Nanobody designs against a DUF305 domain-containing protein

Target, a DUF305 domain-containing protein from Sphingobacteriaceae: MKITHFLILSTTLSISMTSCSNPSTKQNDVHSEMNHDSMSSNVMDTSSSHGSGTSGAMNKMMSDMHQIQMTGNVDVDFAMMMKAHHQGAVDMAKEELRSGTADQVKSMAGKIVDAQEKEIDELNNFIESHKRPQKDYDPMNKEVGFGKVMNRNMTMMMDMPKAEDGSTDQQFARMMLPHHRSAVFMAEGFVQSGKDPKLLAMSKKMIADQKAEIKELQDWLSSIGPNPNR

Starting nanobody, numbered sequentially along its chain: QVQLVESGGGSVQAGGSLRLSCAASGSVPILNIAGWYRQAPGKQRELVAAITLDGGTNYADFVKGRFTISRDNAKNTVYLQMNSLKPEDTAVYYCKAVSWTTGSNRGYYQYWGQGTQVTVSS

Backbone model:
Amino acid sequence: MKITHFLILSTTLSISMTSCSNPSTKQNDVHSEMNHDSMSSNVMDTSSSHGSGTSGAMNKMMSDMHQIQMTGNVDVDFAMMMKAHHQGAVDMAKEELRSGTADQVKSMAGKIVDAQEKEIDELNNFIESHKRPQKDYDPMNKEVGFGKVMNRNMTMMMDMPKAEDGSTDQQFARMMLPHHRSAVFMAEGFVQSGKDPKLLAMSKKMIADQKAEIKELQDWLSSIGPNPNR
Amino acid sequence: QVQLVESGGGSVQAGGSLRLSCAASGSVPILNIAGWYRQAPGKQRELVAAITLDGGTNYADFVKGRFTISRDNAKNTVYLQMNSLKPEDTAVYYCKAVSWTTGSNRGYYQYWGQGTQVTVSS
Repeated sequence: MKITHFLILSTTLSISMTSCSNPSTKQNDVHSEMNHDSMSSNVMDTSSSHGSGTSGAMNKMMSDMHQIQMTGNVDVDFAMMMKAHHQGAVDMAKEELRSGTADQVKSMAGKIVDAQEKEIDELNNFIESHKRPQKDYDPMNKEVGFGKVMNRNMTMMMDMPKAEDGSTDQQFARMMLPHHRSAVFMAEGFVQSGKDPKLLAMSKKMIADQKAEIKELQDWLSSIGPNPNR
Repeated sequence: QVQLVESGGGSVQAGGSLRLSCAASGSVPILNIAGWYRQAPGKQRELVAAITLDGGTNYADFVKGRFTISRDNAKNTVYLQMNSLKPEDTAVYYCKAVSWTTGSNRGYYQYWGQGTQVTVSS
């Protein structure tokens, strides 16, 4: 006779949550919520269980991109990856609009939200209309073609700057730079391999727009101090 | 707190080989991307090689097929096999990893090793 009893030990760990964060909840518009989470507010949780600020948005993006199952179609796989990548930019830009103070940076963030939410809708419409695409590349071949592009895009995220102190504006600009460089790299690779004329046109516009935004972000960072990556 | 610990550095003559290892210690998260950076005296730190969790690799142009990055996910360990070493490969080599979590408690974490010296004499 074997007696297996499971001791259900309810170990209540005392969690010492010392929050020194000073989240600024600013009322923007009455019915224009920029993802204001006052309804599911984190004021009850000082440990930032949802992730906070720009780093939280980046982390969500990385998780979403990592979970994407590649179909083996260049157009669809690009659209899925770029949609998740754009959502990260939108989430970071909304945090800048909520908590940022520099008018120039908030203006850049507003333009990013407007443009990239529209592109997210277009990318999503493409994905939804191509649910069983024909395979035209091997996503497991990391050495050639679009498989190499996507593999390199994922490893570029290792070059993210350290999560450092600084204003919301500074954190946004520093994180958005590598984000945009990755988007440009992915879109340039897509232009070489993609087939859908609408996605190709969108990608060429992305490259131009995001290169211009990289320059704006770099110029702003230079105007306030030395290169933060040094 | 996760600590990356490098080993396998040392001195070798030009044309020789070394194998660097980087093991995660402590309570071990999944290392979603891992890689090696190097820094020679007076120079900026530069990427040498990176590897994703599913084995995708990237190499700096100066590697030219001489180095191979690999990983053992069961041991949470990353390796750099360095062959055909040249004096210009002399540097401190740093392991770096990034990790992220899923779900409502998303985190993005970066970890650095303390470095291991590689010296290649002519």

Every structure and binding effect described here is a computed prediction, not a measurement.

1. Q: With the starting nanobody as the reference, what do W100→S and R106→I in CDR3 do? A: The design comes out behind in the prediction. S100 keeps tryptophan's contact with target H66 and adds a hydrogen bond to Q67. However, R106's salt bridge to target D64 disappears, along with its unfavorable closeness to K60, and isoleucine only grazes target S49 and H50. The binder also sits differently, so neither swap can be blamed alone.

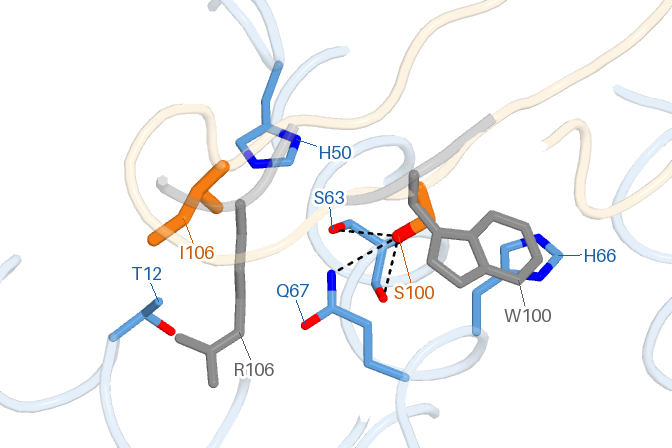
R106→I and W100→S with target H50, S63, H66 and Q67, showing old side chains in gray, new ones in orange and target residues in blue. Only one of the repeated predictions is pictured each time, with dashes for its possible hydrogen bonds; only those that persist from model to model count as bonds in the text.

2. Q: What about N58→H in CDR2 with Y108→F in CDR3? A: Predicted binding is stronger, and this design becomes the reference. H58 lies against target R152 and T155 as asparagine did, but its hydrogen bond goes to R152 instead of T155. F108 keeps tyrosine's packing against target N59 and M62, suggesting the hydroxyl is dispensable there. With two swaps and a new pose, the credit cannot be divided.

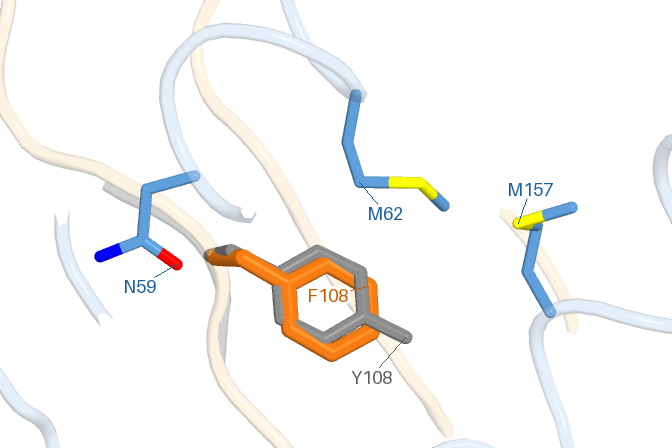
Y108→F with target N59, M62 and M157.

3. Q: How do G107→T and Y111→W, both in CDR3, fare? A: They are expected to hurt, so the reference stays. Neither original residue has a steady target contact. T107 gains one with target T46, W111 gains none, and the pose shifts. Glycine permits backbone shapes that threonine resists, so the loop may be strained, but the contacts do not explain the loss.

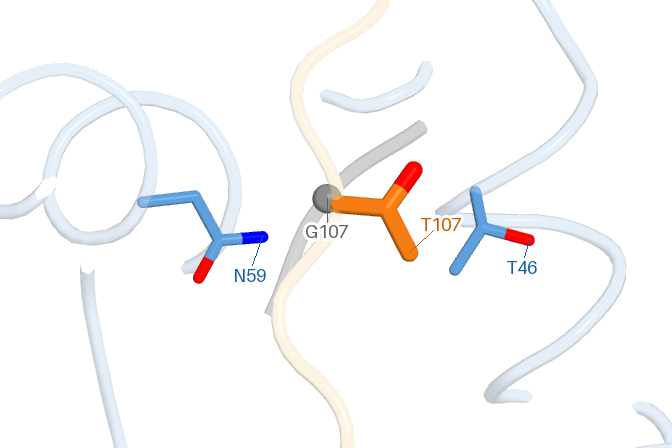
G107→T with target T46 and N59.

4. Q: Suppose the swaps are T57→V in CDR2 and T101→N in CDR3? A: The modelled interface improves, and both are carried forward. V57 keeps threonine's backbone hydrogen bond to target N151, a bond that needs no side-chain hydroxyl. The backbone hydrogen bond at binder position 101 moves from target S63 to N59 as the binder takes a different pose. The gain may reflect better seating, though neither swap is tested alone.

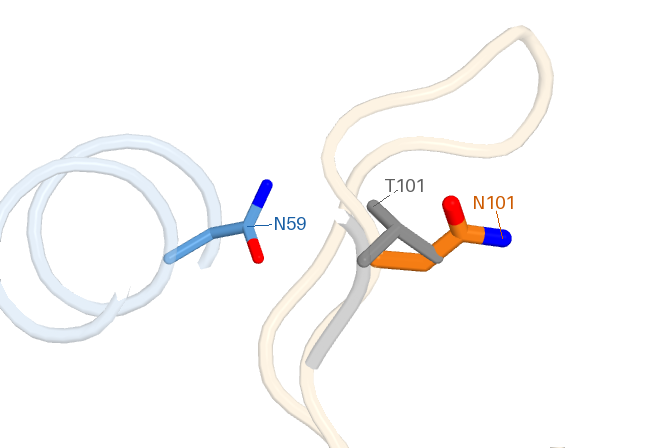
T101→N with target N59.

5. Q: What follows from A50→K in CDR2 and Y111→N in CDR3? A: Predicted binding is far weaker, and the reference stands. The design has no reliable pose, so its contacts cannot be read. In the reference, A50 rests against target T155, while Y111 has no lasting partner. A long, charged lysine may not fit where a methyl group sat, although the other swap could contribute.

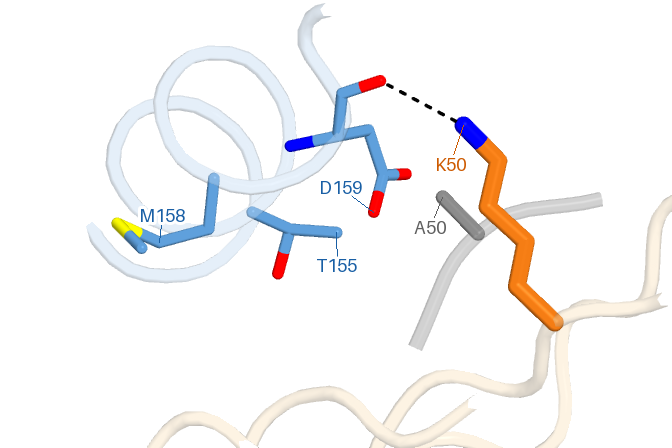
A50→K with target T155, M158 and D159.

6. Q: Does S104→N in CDR3 change anything? A: The prediction is about level, and the swap is not kept. Serine only brushes target Q27, and asparagine finds no steady partner. The pose shifts, and binder Y37 and Q110 lose their packing against target M158 and M160, respectively, without evident cost. Position 104 appears peripheral.

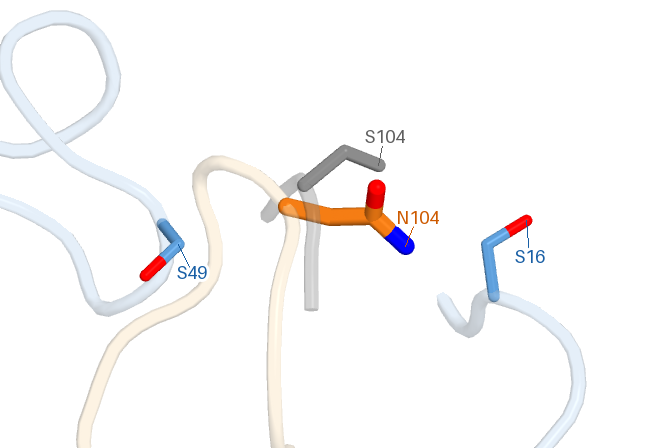
S104→N with target S16 and S49.

7. Q: What happens with A34→V in CDR1 and D54→S in CDR2? A: The design falls far behind in the prediction and is set aside. No dependable pose emerges. In the reference, A34 just reaches target M158, and D54 forms a salt bridge with target K142. Neutral serine cannot replace that charge pairing, and the larger valine may crowd its surroundings. Either could be responsible.

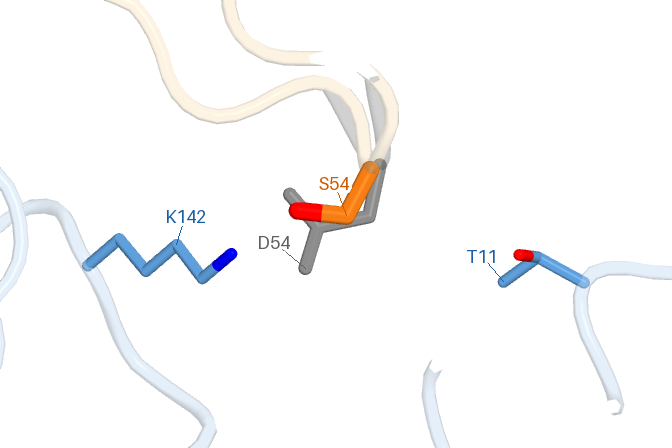
D54→S with target T11 and K142.

8. Q: And I33→Y in CDR1 together with G103→L in CDR3? A: This pair is predicted to weaken binding greatly and is dropped. The model cannot place the binder with confidence. I33 had packed against target M158, a good hydrophobic match that a bulky tyrosine might disrupt. G103 had no steady contact, but leucine there could restrict the loop.

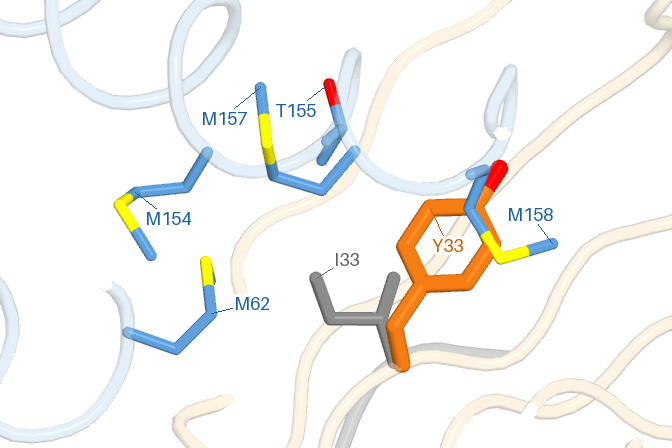
I33→Y with target M62, M154, T155, M157 and M158.

9. Q: What does R106→P in CDR3 do on its own? A: It is predicted to strengthen binding, giving a new reference. In the preceding reference, arginine only skims target N59 and no longer has its original salt bridge. With a shift in pose, proline nestles against the target loop at S49, H50 and G51. Its compact ring may both fit there and stiffen CDR3. The earlier isoleucine barely reached this loop, though in a different background, so hydrophobicity alone may not suffice.

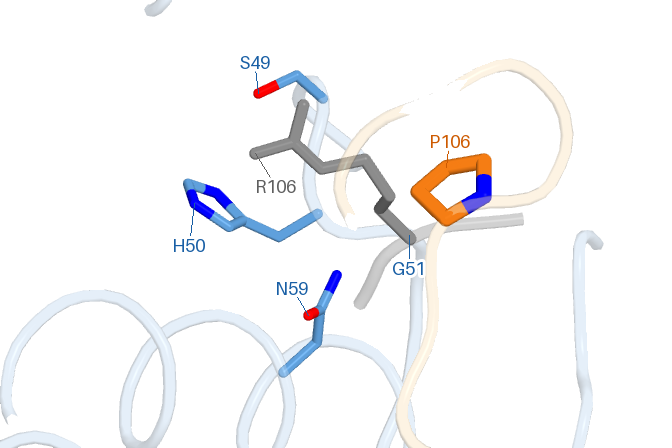
R106→P with target S49, H50, G51 and N59.

10. Q: Where do L53→I in CDR2 and Y109→W in CDR3 lead? A: The modelled interface deteriorates sharply, and the reference is retained. Neither position holds a steady target contact before or after, yet the pose shifts. Binder I33 gains packing with target M154, but W100 and N101 lose their contacts with target N59, and P106 loses target S49. The damage seems indirect, through a displaced CDR3.

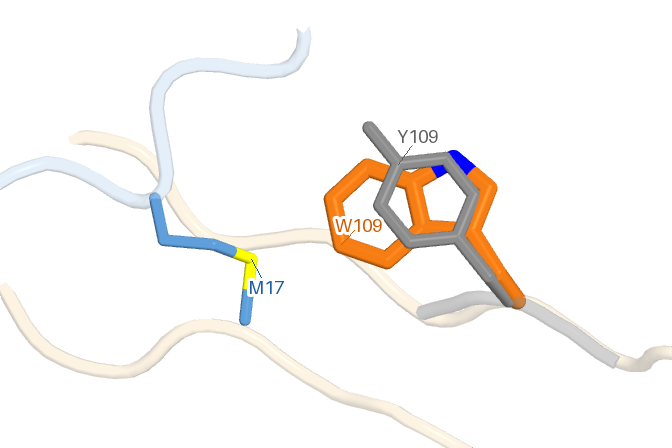
Y109→W with target M17.

11. Q: How does D54→W in CDR2 compare? A: Predicted binding is weaker, so aspartate stays. The salt bridge to target K142 gives way to packing against target H66 and M154. Because this swap stands alone, it suggests that the charge pair is worth more than the added aromatic surface. That also fits the earlier design containing D54→S.

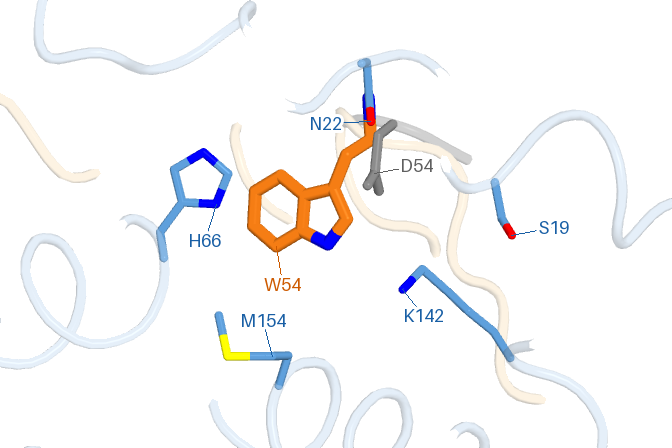
D54→W with target H66, K142 and M154.

12. Q: What is the effect of Q110→R in CDR3? A: It is expected to hurt badly and is not adopted. Glutamine packs against target M160 and hydrogen-bonds to the backbone of P161. Arginine keeps that bond and adds a salt bridge to target E164, but gives up the packing. As the pose shifts, binder K96 loses its hydrogen bond to the target M160 backbone, P106 loses target S49, and F108 loses its packing with target S55. One new charge pair apparently cannot repay those losses.

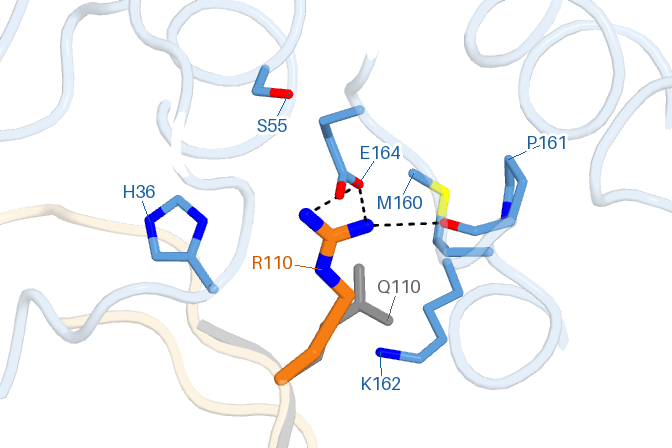
Q110→R with target S55, M160, P161, K162 and E164.

13. Q: What if V28→I in CDR1 accompanies Y109→W? A: The design comes out far behind in the prediction, leaving the reference unchanged. Binder position 28 has no steady contact either way, and W109, where tyrosine had none, merely grazes target D45 and S47. The pose shifts, breaking the contacts of binder K96, W100 and P106 with target M160, N59 and S49, respectively. Again, CDR3 appears unseated.

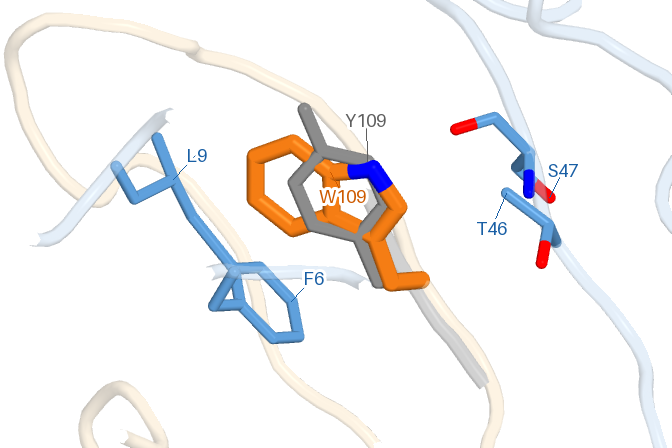
Y109→W with target T46 and S47.

14. Q: How does I30→T in CDR1 fare with Y109→W? A: Predicted binding is much weaker, and neither swap is kept. Binder position 30 remains without a steady partner. In a different pose, W109 gains packing against target M39, S40 and N42, with hydrogen bonds to N42 and the S40 backbone. More contacts at one residue need not mean a better interface. W109 is common to three large predicted losses, making it the likely culprit, though it is never tested alone.

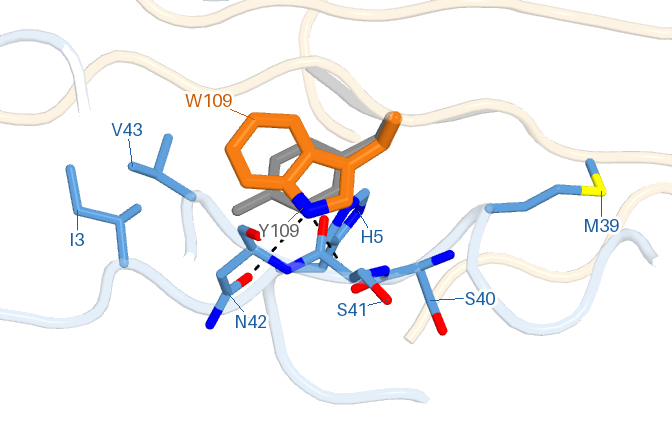
Y109→W with target M39, S40 and N42.

The best design overall is the ninth, which carries T57→V, N58→H, T101→N, R106→P and Y108→F. It comes out far ahead of the start in the prediction, with a confidently modelled interface.

Final nanobody: QVQLVESGGGSVQAGGSLRLSCAASGSVPILNIAGWYRQAPGKQRELVAAITLDGGVHYADFVKGRFTISRDNAKNTVYLQMNSLKPEDTAVYYCKAVSWNTGSNPGFYQYWGQGTQVTVSS

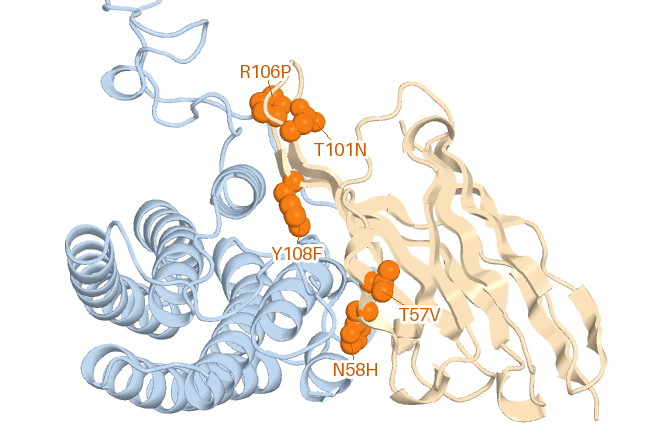
The whole final complex, with the target pale blue, the binder pale orange and side chains that differ from the start as orange spheres.

What does this target want? The predictions favor hydrophobic side chains against its methionine-rich helices: compact I33 and V98 on target M158, small A50 on target T155, and aromatic W100 and F108 around target N59 and M62. They also favor a rigid P106 against the target's S49–G51 loop.

Polar contacts surround this packing. Binder D54 supplies a negative charge for target K142, H58 hydrogen-bonds to target R152, and Y37 to target D159. K96 and Q110 hydrogen-bond to the target backbone at M158, M160 and P161, while V57 and N101 make backbone hydrogen bonds with target N151 and N59.

The predictions argue against trading away binder D54's charge or putting arginine at 110. Less certainly, since these swaps come in pairs, they disfavor tryptophan at 109, larger residues at 33, 34 and 50, and replacing the CDR3 glycines at 103 and 107.